# Side-chain requirements for a nanobody against a NIPSNAP family protein

A surface that mixes acidic, basic and aromatic side chains poses an awkward chemical problem: a binder must cover the nonpolar parts without leaving buried charges unpaired. The site studied here, on a NIPSNAP family protein from *Streptomyces syringium*, was such a surface, spanning helices, strands and a loop. All structures and binding effects described below were computed, and however plausible, none was measured.

Target sequence: MITCVVEYTINPDRIEAFERFAERWMALVDTHGGEHHGYFLPSEGASDKALALFSFPSLAAYEEYRTLFGRHPDFVEADRIRDDSGCVLRYERTFMRPLLPRRR

Starting nanobody (VHH): EVQLQASGGGLVQAGGSLRLSCAASGRTLSNFDMAWFRQAPGKEREFVTAIIEFLGRTSYTDSVKGRFTISRDNAKNTVYLEMNSLKPEDTAVYYCATGAGVRLSLLRPPSGYDYWGQGTQVTVSS

The predicted pose of the binder on its target:
């Protein structure tokens, strides 16, 4: 299992658009072979930082999932929210080995 | 509907350096993979280098390894090609290309890329 950590620098004036973008991507990951662990939005401290975490069984599974980007209508629509609003200024992706709490 | 604009070409002496830029408009390059191809007169368009967005992984054709470096700046929606130790054999029109979800096994074929820029001429003299 591998977890993608996305570190965003966002435009705080576009936070509502970023929230809509995040809702779409959480659903897309969950319905297309991944598991989304949530978006984490500014609260106290920096007003322009956000984090998203999601997992796939492997990098190969993630590579297959990426083939939908720019082609599948739901992915294109989700990206248009970001593109039209300018809510994301910058992002970085890091793939990490998860160490998660045990299930109850 | 991504539009790509390649620039930074020119005439340079052998051993010299150039930096090519490929700026995107219409959509951000987020989730897009980027490549440079080149075409010498009378030859097929050939793969030079690519950068895979989600891994940051790069690939280079053998003849440019150690001399060329690809990089990207997501904030400027731009990818760069730093070319050092240029040789006359590097003379070509350089094209940038992009595609979403380009598979690692399809990095080198031109068919792996959906959008292409107009080329920029690089001429390396002896």
């Amino acid at each position: 299992m591998i977890t993608c950590v996305v570190e965003y620098t966002i435009n705080p004036d576009r936070i509502e658009a970023f929230e809509r973008f995040a809702e779409r991507w959480m659903a897309l990951v969950d319905t297309h072979g991944g598991e989304h662990h949530g978006y984490f939005l500014p609260s106290e401290g920096a007003s322009d930082k956000a984090l998203a975490l999601f997992s796939f069984p492997s990098l190969a599974a993630y590579e297959e999932y990426r083939t939908l980007f720019g082609r599948h209508p739901d992915f294109v629509e989700a990206d248009r929210i970001r593109d039209d609003s300018g809510c994301v200024l910058r992002y970085e992706r890091t793939f990490m080995r998860p160490l998660l709490p045990r299930r109850r | 509907e991504v539009q790509l604009q390649a620039s930074g070409g020119g005439l340079v002496q052998a051993g010299g350096s150039l930096r090519l830029s490929c700026a995107a408009s219409g959509r951000t390059l987020s989730n897009f993979d980027m490549a440079w191809f080149r075409q010498a007169p009378g030859k097929e368009r050939e793969f030079v280098t690519a950068i895979i967005e989600f891994l940051g992984r790069t690939s280079y054709t053998d003849s440019v390894k150690g001399r060329f470096t690809i990089s990207r700046d997501n904030a400027k929606n731009t990818v760069y090609l730093e070319m050092n130790s240029l040789k006359p054999e590097d003379t070509a029109v350089y094209y940038c290309a992009t595609g979403a979800g380009v598979r690692l096994s399809l990095l080198r074929p031109p068919s792996g890329y959906d959008y292409w820029g107009q080329g920029t001429q690089v001429t390396v003299s002896s």

Residues were numbered sequentially along each chain, without an antibody numbering scheme. Each variant was made from, and compared with, the parent sequence, meaning the best design up to that point. All swaps were in the binder.

## 1. L104W

Binder L104, in CDR3, hydrogen-bonded through its backbone to target E63. Swapping it for tryptophan was predicted to destabilize the complex. No reliable binding mode emerged. Tryptophan retains the backbone group, so its bulk may have displaced the loop from the target helix.

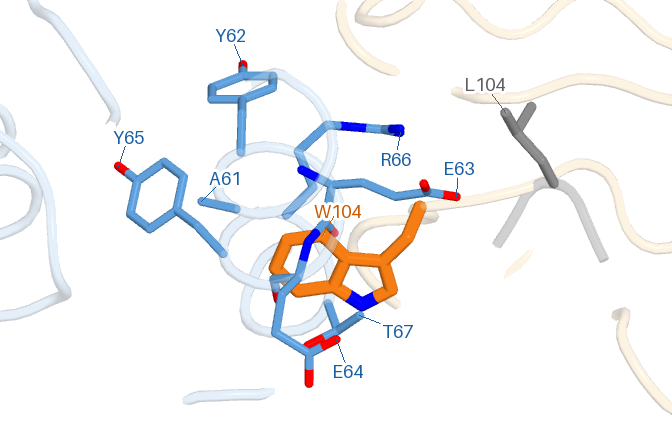
L104W is overlaid on the parent's pose near target E63, E64 and T67, with the old side chain gray, the new one orange and target residues blue. Throughout, dashed lines are the polar contacts of just the one model drawn; the text counts only contacts that most of the models share.

## 2. G101Y

G101 in CDR3 only grazed target R66 and T67. The tyrosine variant was predicted to bind worse, and its placement was uncertain. Glycine needs little room and permits unusual backbone angles, either of which may have mattered here.

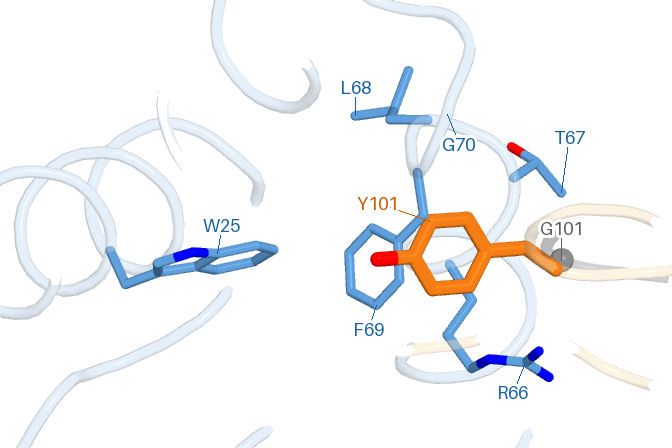
G101Y is laid onto the parent's pose beside target R66, T67 and F69.

## 3. L29I

L29 in CDR1 had no persistent contact with the target. Its swap to isoleucine was predicted to be harmful, and no dependable pose was found. Contacts did not explain this, although branching nearer the backbone could have reshaped CDR1.

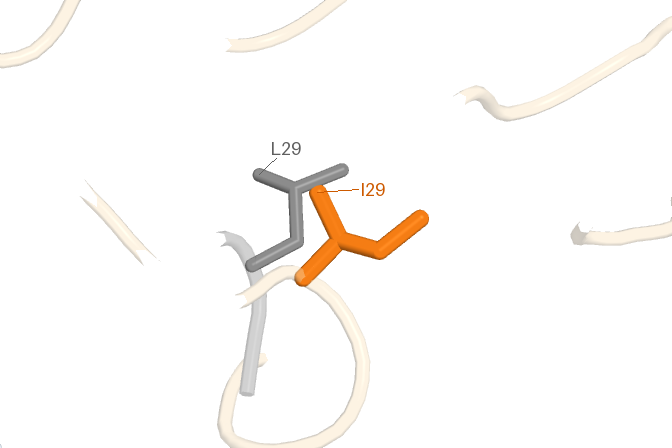
L29I is overlaid on the parent's pose, with no target residue near enough to draw.

## 4. N31D

N31 in CDR1 rested against target F69 and hydrogen-bonded to target R93. With aspartate here, the nanobody was predicted to bind worse and could not be placed with confidence. A negative charge might have suited R93, but would also have lain near acidic target D79 and the nonpolar ring of F69.

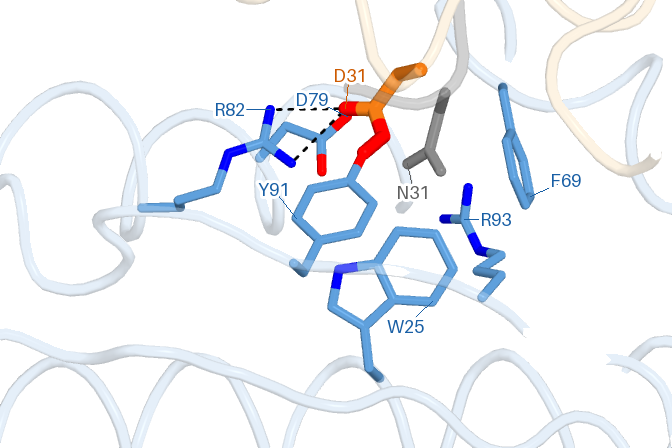
N31D is shown among target F69, D79 and R93.

## 5. N31K

Lysine was also tried in place of N31, the partner of target F69 and R93. This swap was predicted to destabilize the complex, leaving the pose unresolved. Target R82 and R93 could have repelled it. The losses with both charges suggested that this mixed environment preferred a neutral side chain.

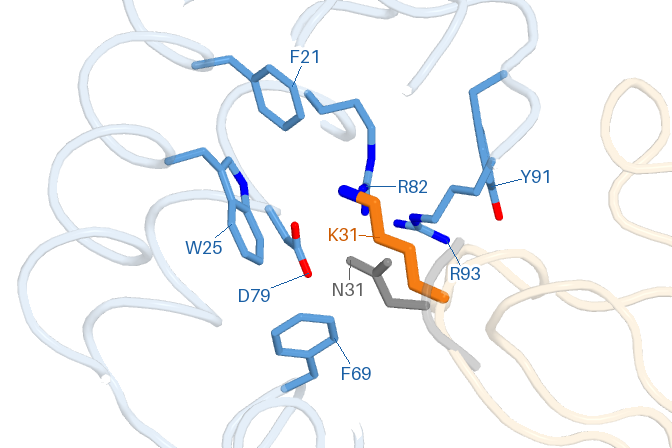
N31K is laid onto the parent's pose near target D79, R82 and R93.

## 6. D33Y

D33 in CDR1 formed a salt bridge with target R66. Tyrosine in its place was predicted to be harmful, and the model gave no trustworthy arrangement. The swap probably deprived R66 of a counter-charge while crowding it with a ring.

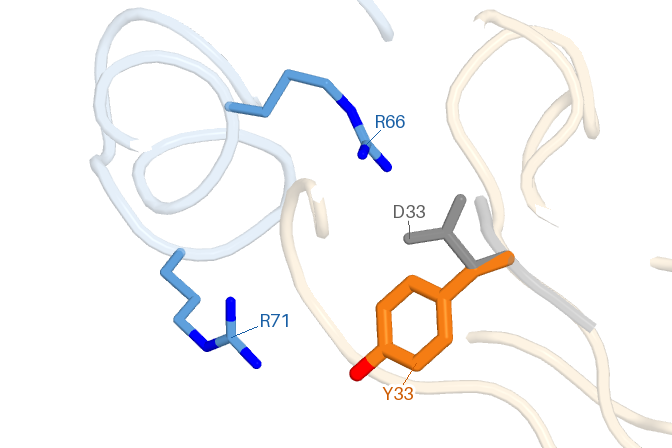
D33Y is overlaid on the parent's pose with target R66 and R71.

## 7. A100K

A100 in CDR3 lay against target F69 and made a backbone hydrogen bond to target R71. The lysine variant was predicted to bind worse. Its docking was uncertain, but a long cation was plausibly a poor match for a spot flanked by target R66 and R71.

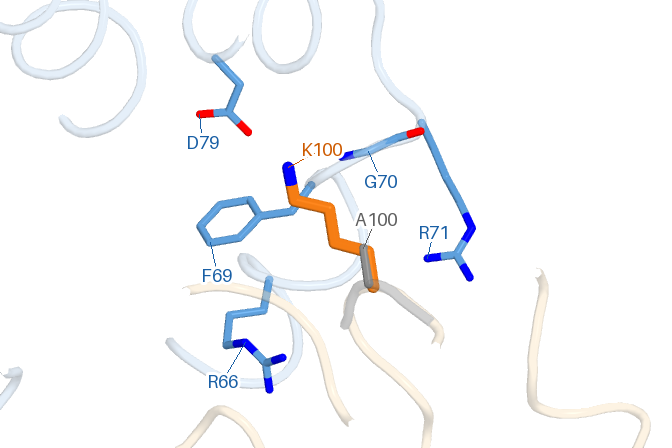
A100K is laid onto the parent's pose near target R66, F69 and R71.

## 8. F54L

F54 in CDR2 nestled among target Y62, E63, R66 and F95. Swapping it for leucine was predicted to destabilize the complex, and no convincing pose remained. Leucine is hydrophobic but smaller, and probably could not replace a flat ring against the target's aromatics and arginine.

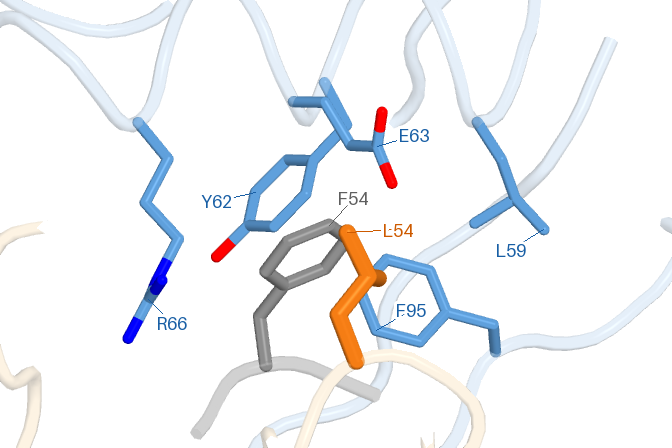
F54L is shown with target L59, Y62, E63, R66 and F95.

## 9. F54I

Isoleucine was next placed at F54, whose ring met target Y62, E63, R66 and F95. It was predicted to be harmful, again without a well-defined binding mode. That both aliphatic side chains fared worse suggested a need for size or aromaticity beyond simple hydrophobicity.

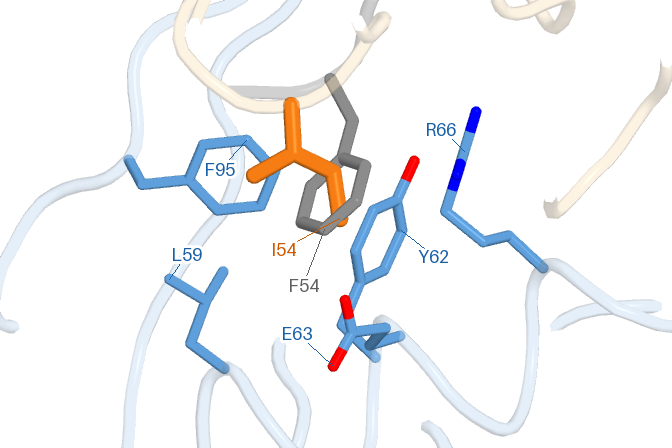
F54I is shown with target L59, Y62, E63, R66 and F95.

## 10. R27L/D114N

R27 in CDR1 brushed target G70, V76 and D83, while D114 in CDR3 formed a salt bridge with target R71. The double variant was predicted to bind worse, and its orientation was left in doubt. Removing the charge that paired with R71 was a plausible cause, but neither swap was tested alone.

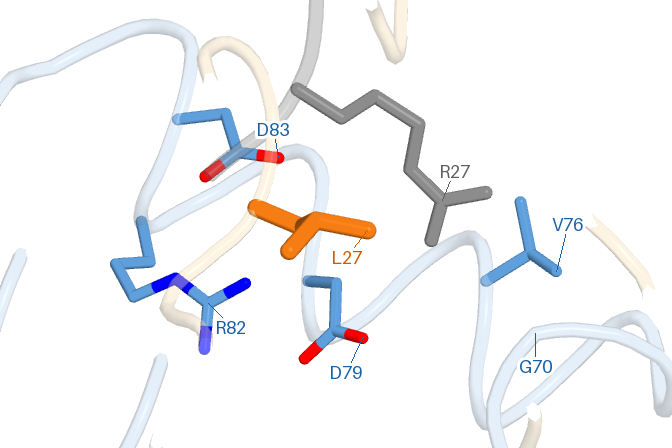
R27L is shown near target G70, V76 and D83.

## 11. L29H/E53M

L29 in CDR1 made no lasting target contact. E53 in CDR2 formed a salt bridge with target R93, and both hydrogen-bonded to and leaned on target Y91. Together the swaps were predicted to destabilize the complex, and no reliable pose was obtained. Methionine cannot reproduce a carboxylate's polar bonds, although histidine may also have disturbed CDR1.

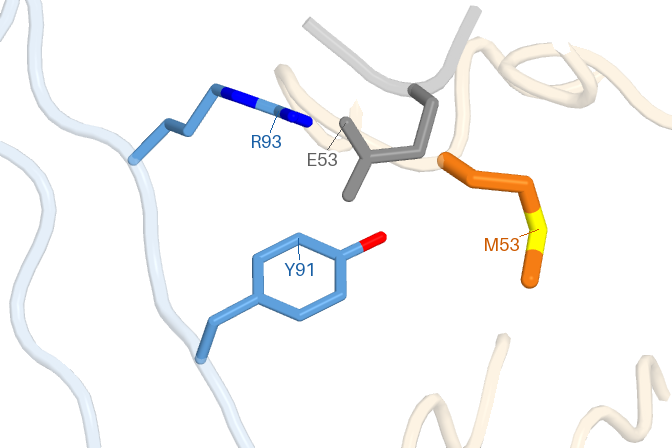
E53M is overlaid on the parent's pose beside target Y91 and R93.

## 12. A100P

Proline replaced A100, the CDR3 residue touching target F69 and bonded through its backbone to target R71. The swap was predicted to be harmful, with the binder's position uncertain. Proline restricts the backbone and lacks an amide hydrogen. Taken with A100K, this suggested that the target loop needed a small residue with an ordinary backbone opposite it.

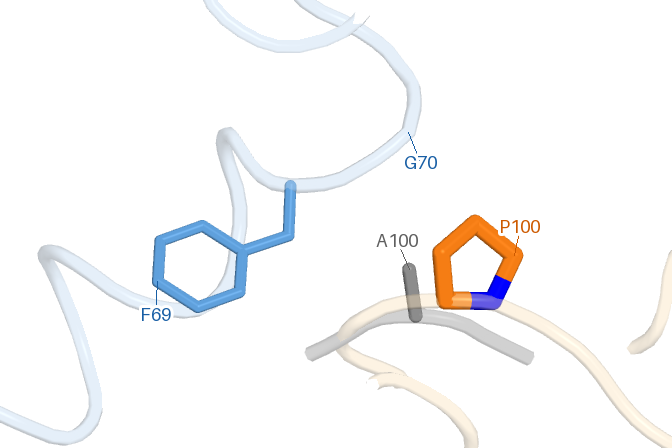
A100P is shown next to target F69 and G70.

## 13. M34S

M34 in CDR1 had no sustained contact with the target. The serine variant was predicted to bind better and became the parent sequence.

S34 did not engage the target either. Elsewhere, binder T28 gained packing against target D83, and framework N74 gained a hydrogen bond to the backbone of target Y91, while binder A100 lost its packing against target F69. The effect was presumably indirect: this position usually faces the nanobody core, where a smaller residue could have let the loops settle differently.

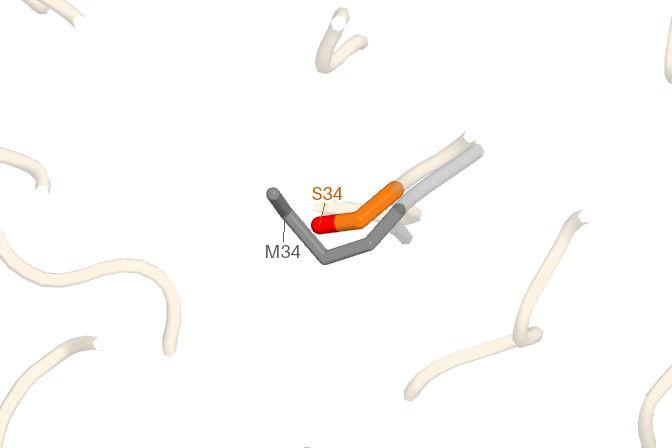
M34S is shown alone, as no target residue lay close enough to draw.

## 14. N31H

In the new parent sequence, N31 touched target F69 and hydrogen-bonded to target D79 and R93. Histidine here was predicted to stabilize the complex, and was carried forward with M34S.

H31 kept the F69 contact and the bond to D79 and added packing against target W25, though the R93 bond was absent from this model. Binder R27 also gained a salt bridge with target D83, and binder R103 came to rest on target T67. Unlike aspartate or lysine, a largely neutral imidazole could plausibly offer both an aromatic face and hydrogen bonds without a full charge.

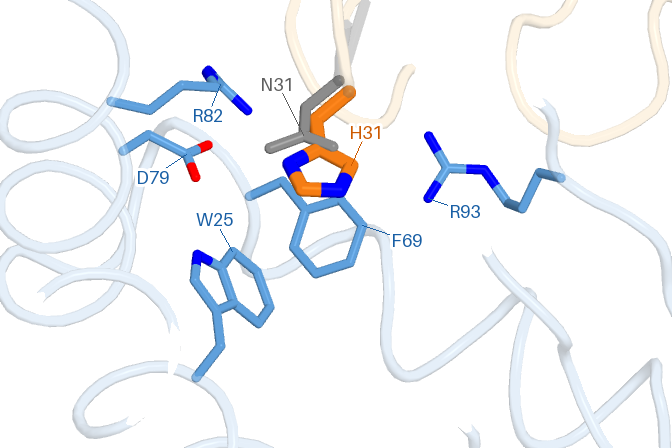
N31H is shown among target W25, F69, D79 and R93.

## 15. I52T/F54W

In CDR2, I52 made only glancing contact with target R66, while F54 now lay against target L59, Y62, E63, R66 and F95. The double variant was predicted to bind far better, and both swaps entered the parent sequence.

T52 had no steady target partner, and W54 touched the same residues as F54. Binder E53 gained a salt bridge with target R66, while binder L104 packed against target E63 and regained its backbone hydrogen bond to it. A broader ring may have filled the patch more completely, consistent with the losses for leucine and isoleucine. Threonine may equally have made room around R66, so the gain could only be credited to the pair.

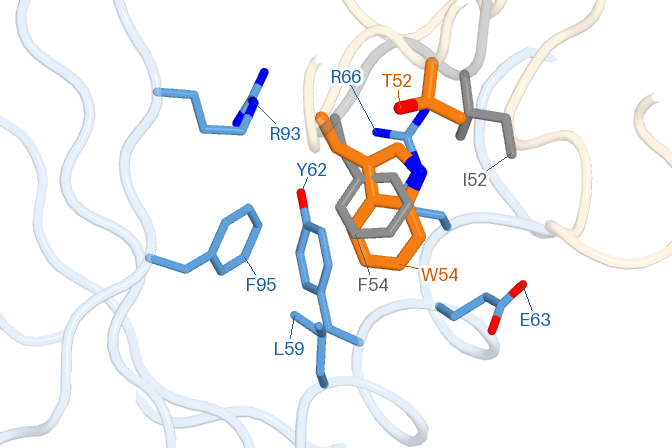
I52T/F54W is shown with target L59, Y62, E63, R66 and F95.

## 16. R27T/G101W

R27 in CDR1 now formed a salt bridge with target D83, and G101 in CDR3 skimmed target R66 and T67. These swaps were predicted to destabilize the complex severely, and no credible pose was found. Threonine could not keep the ion pair, and tryptophan echoed the bulk of G101Y. Either or both may have been responsible.

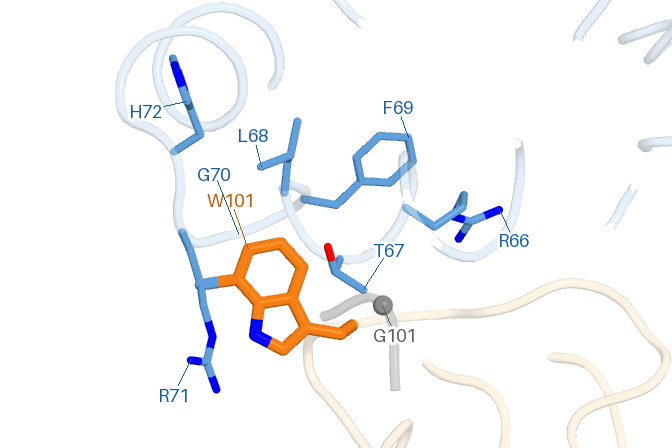
G101W is shown near target R66, T67 and F69.

## 17. E53G

E53 in CDR2 formed salt bridges with target R66 and R93, besides hydrogen-bonding to and lying against target Y91. The glycine variant was predicted to bind far worse and could not be reliably positioned. Removing the side chain eliminated the basis of all these interactions, supporting the inference from L29H/E53M that the carboxylate mattered.

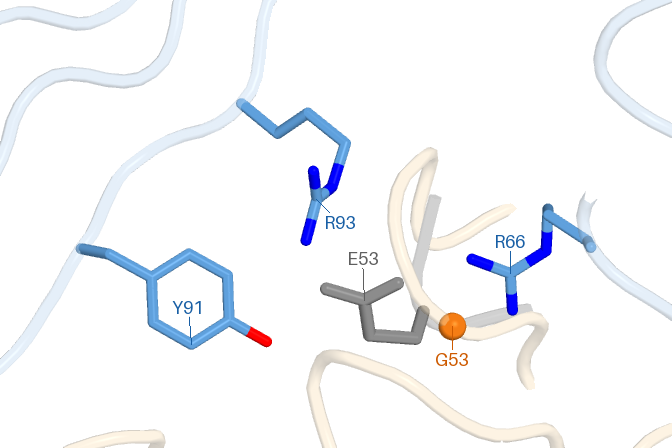
E53G is laid onto the parent's pose with target R66, Y91 and R93.

## What the predictions favored

The best design was variant 15, carrying N31H/M34S/I52T/F54W. It was predicted to bind far better than the starting nanobody, with a confidently modelled interface.

Its sequence: EVQLQASGGGLVQAGGSLRLSCAASGRTLSHFDSAWFRQAPGKEREFVTAITEWLGRTSYTDSVKGRFTISRDNAKNTVYLEMNSLKPEDTAVYYCATGAGVRLSLLRPPSGYDYWGQGTQVTVSS

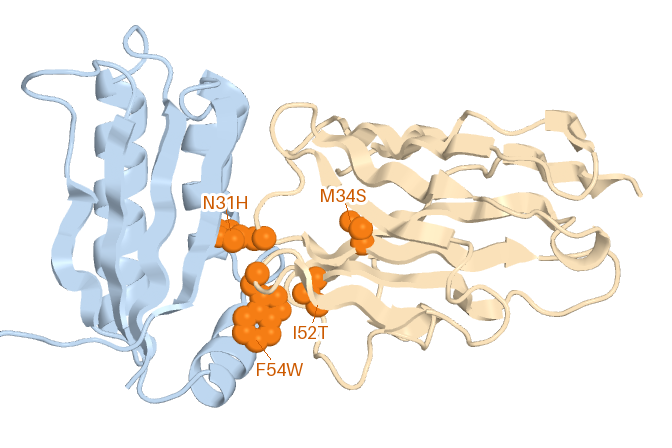
The whole complex is shown with the target pale blue, the binder pale orange and the side chains changed from the start as orange spheres.

The predictions favored an aromatic ring at binder position 54, against target L59, Y62, E63, R66 and F95, with tryptophan best when accompanied by T52. At position 31 they favored histidine, which in the best design touched target W25 and F69 and hydrogen-bonded to target D79 and R93. Serine was preferred to methionine at position 34, away from the target.

Around these rings, the models favored complementary charges: binder D33 with target R66, and binder E53 with target R66 and R93. Binder D114 and R27 paired with target R71 and D83, though they were only changed in double variants. Binder R103, which paired with target E64, and the contacts of binder T28, S30, L55, R72 and N74 went untested.

The predictions argued against aliphatic residues at position 54, a full charge at 31, loss of the acids at 33 and 53, and isoleucine at 29. In CDR3 they favored keeping the small A100 and G101, along with L104, and avoiding lysine or proline at 100 and bulky rings at 101 and 104.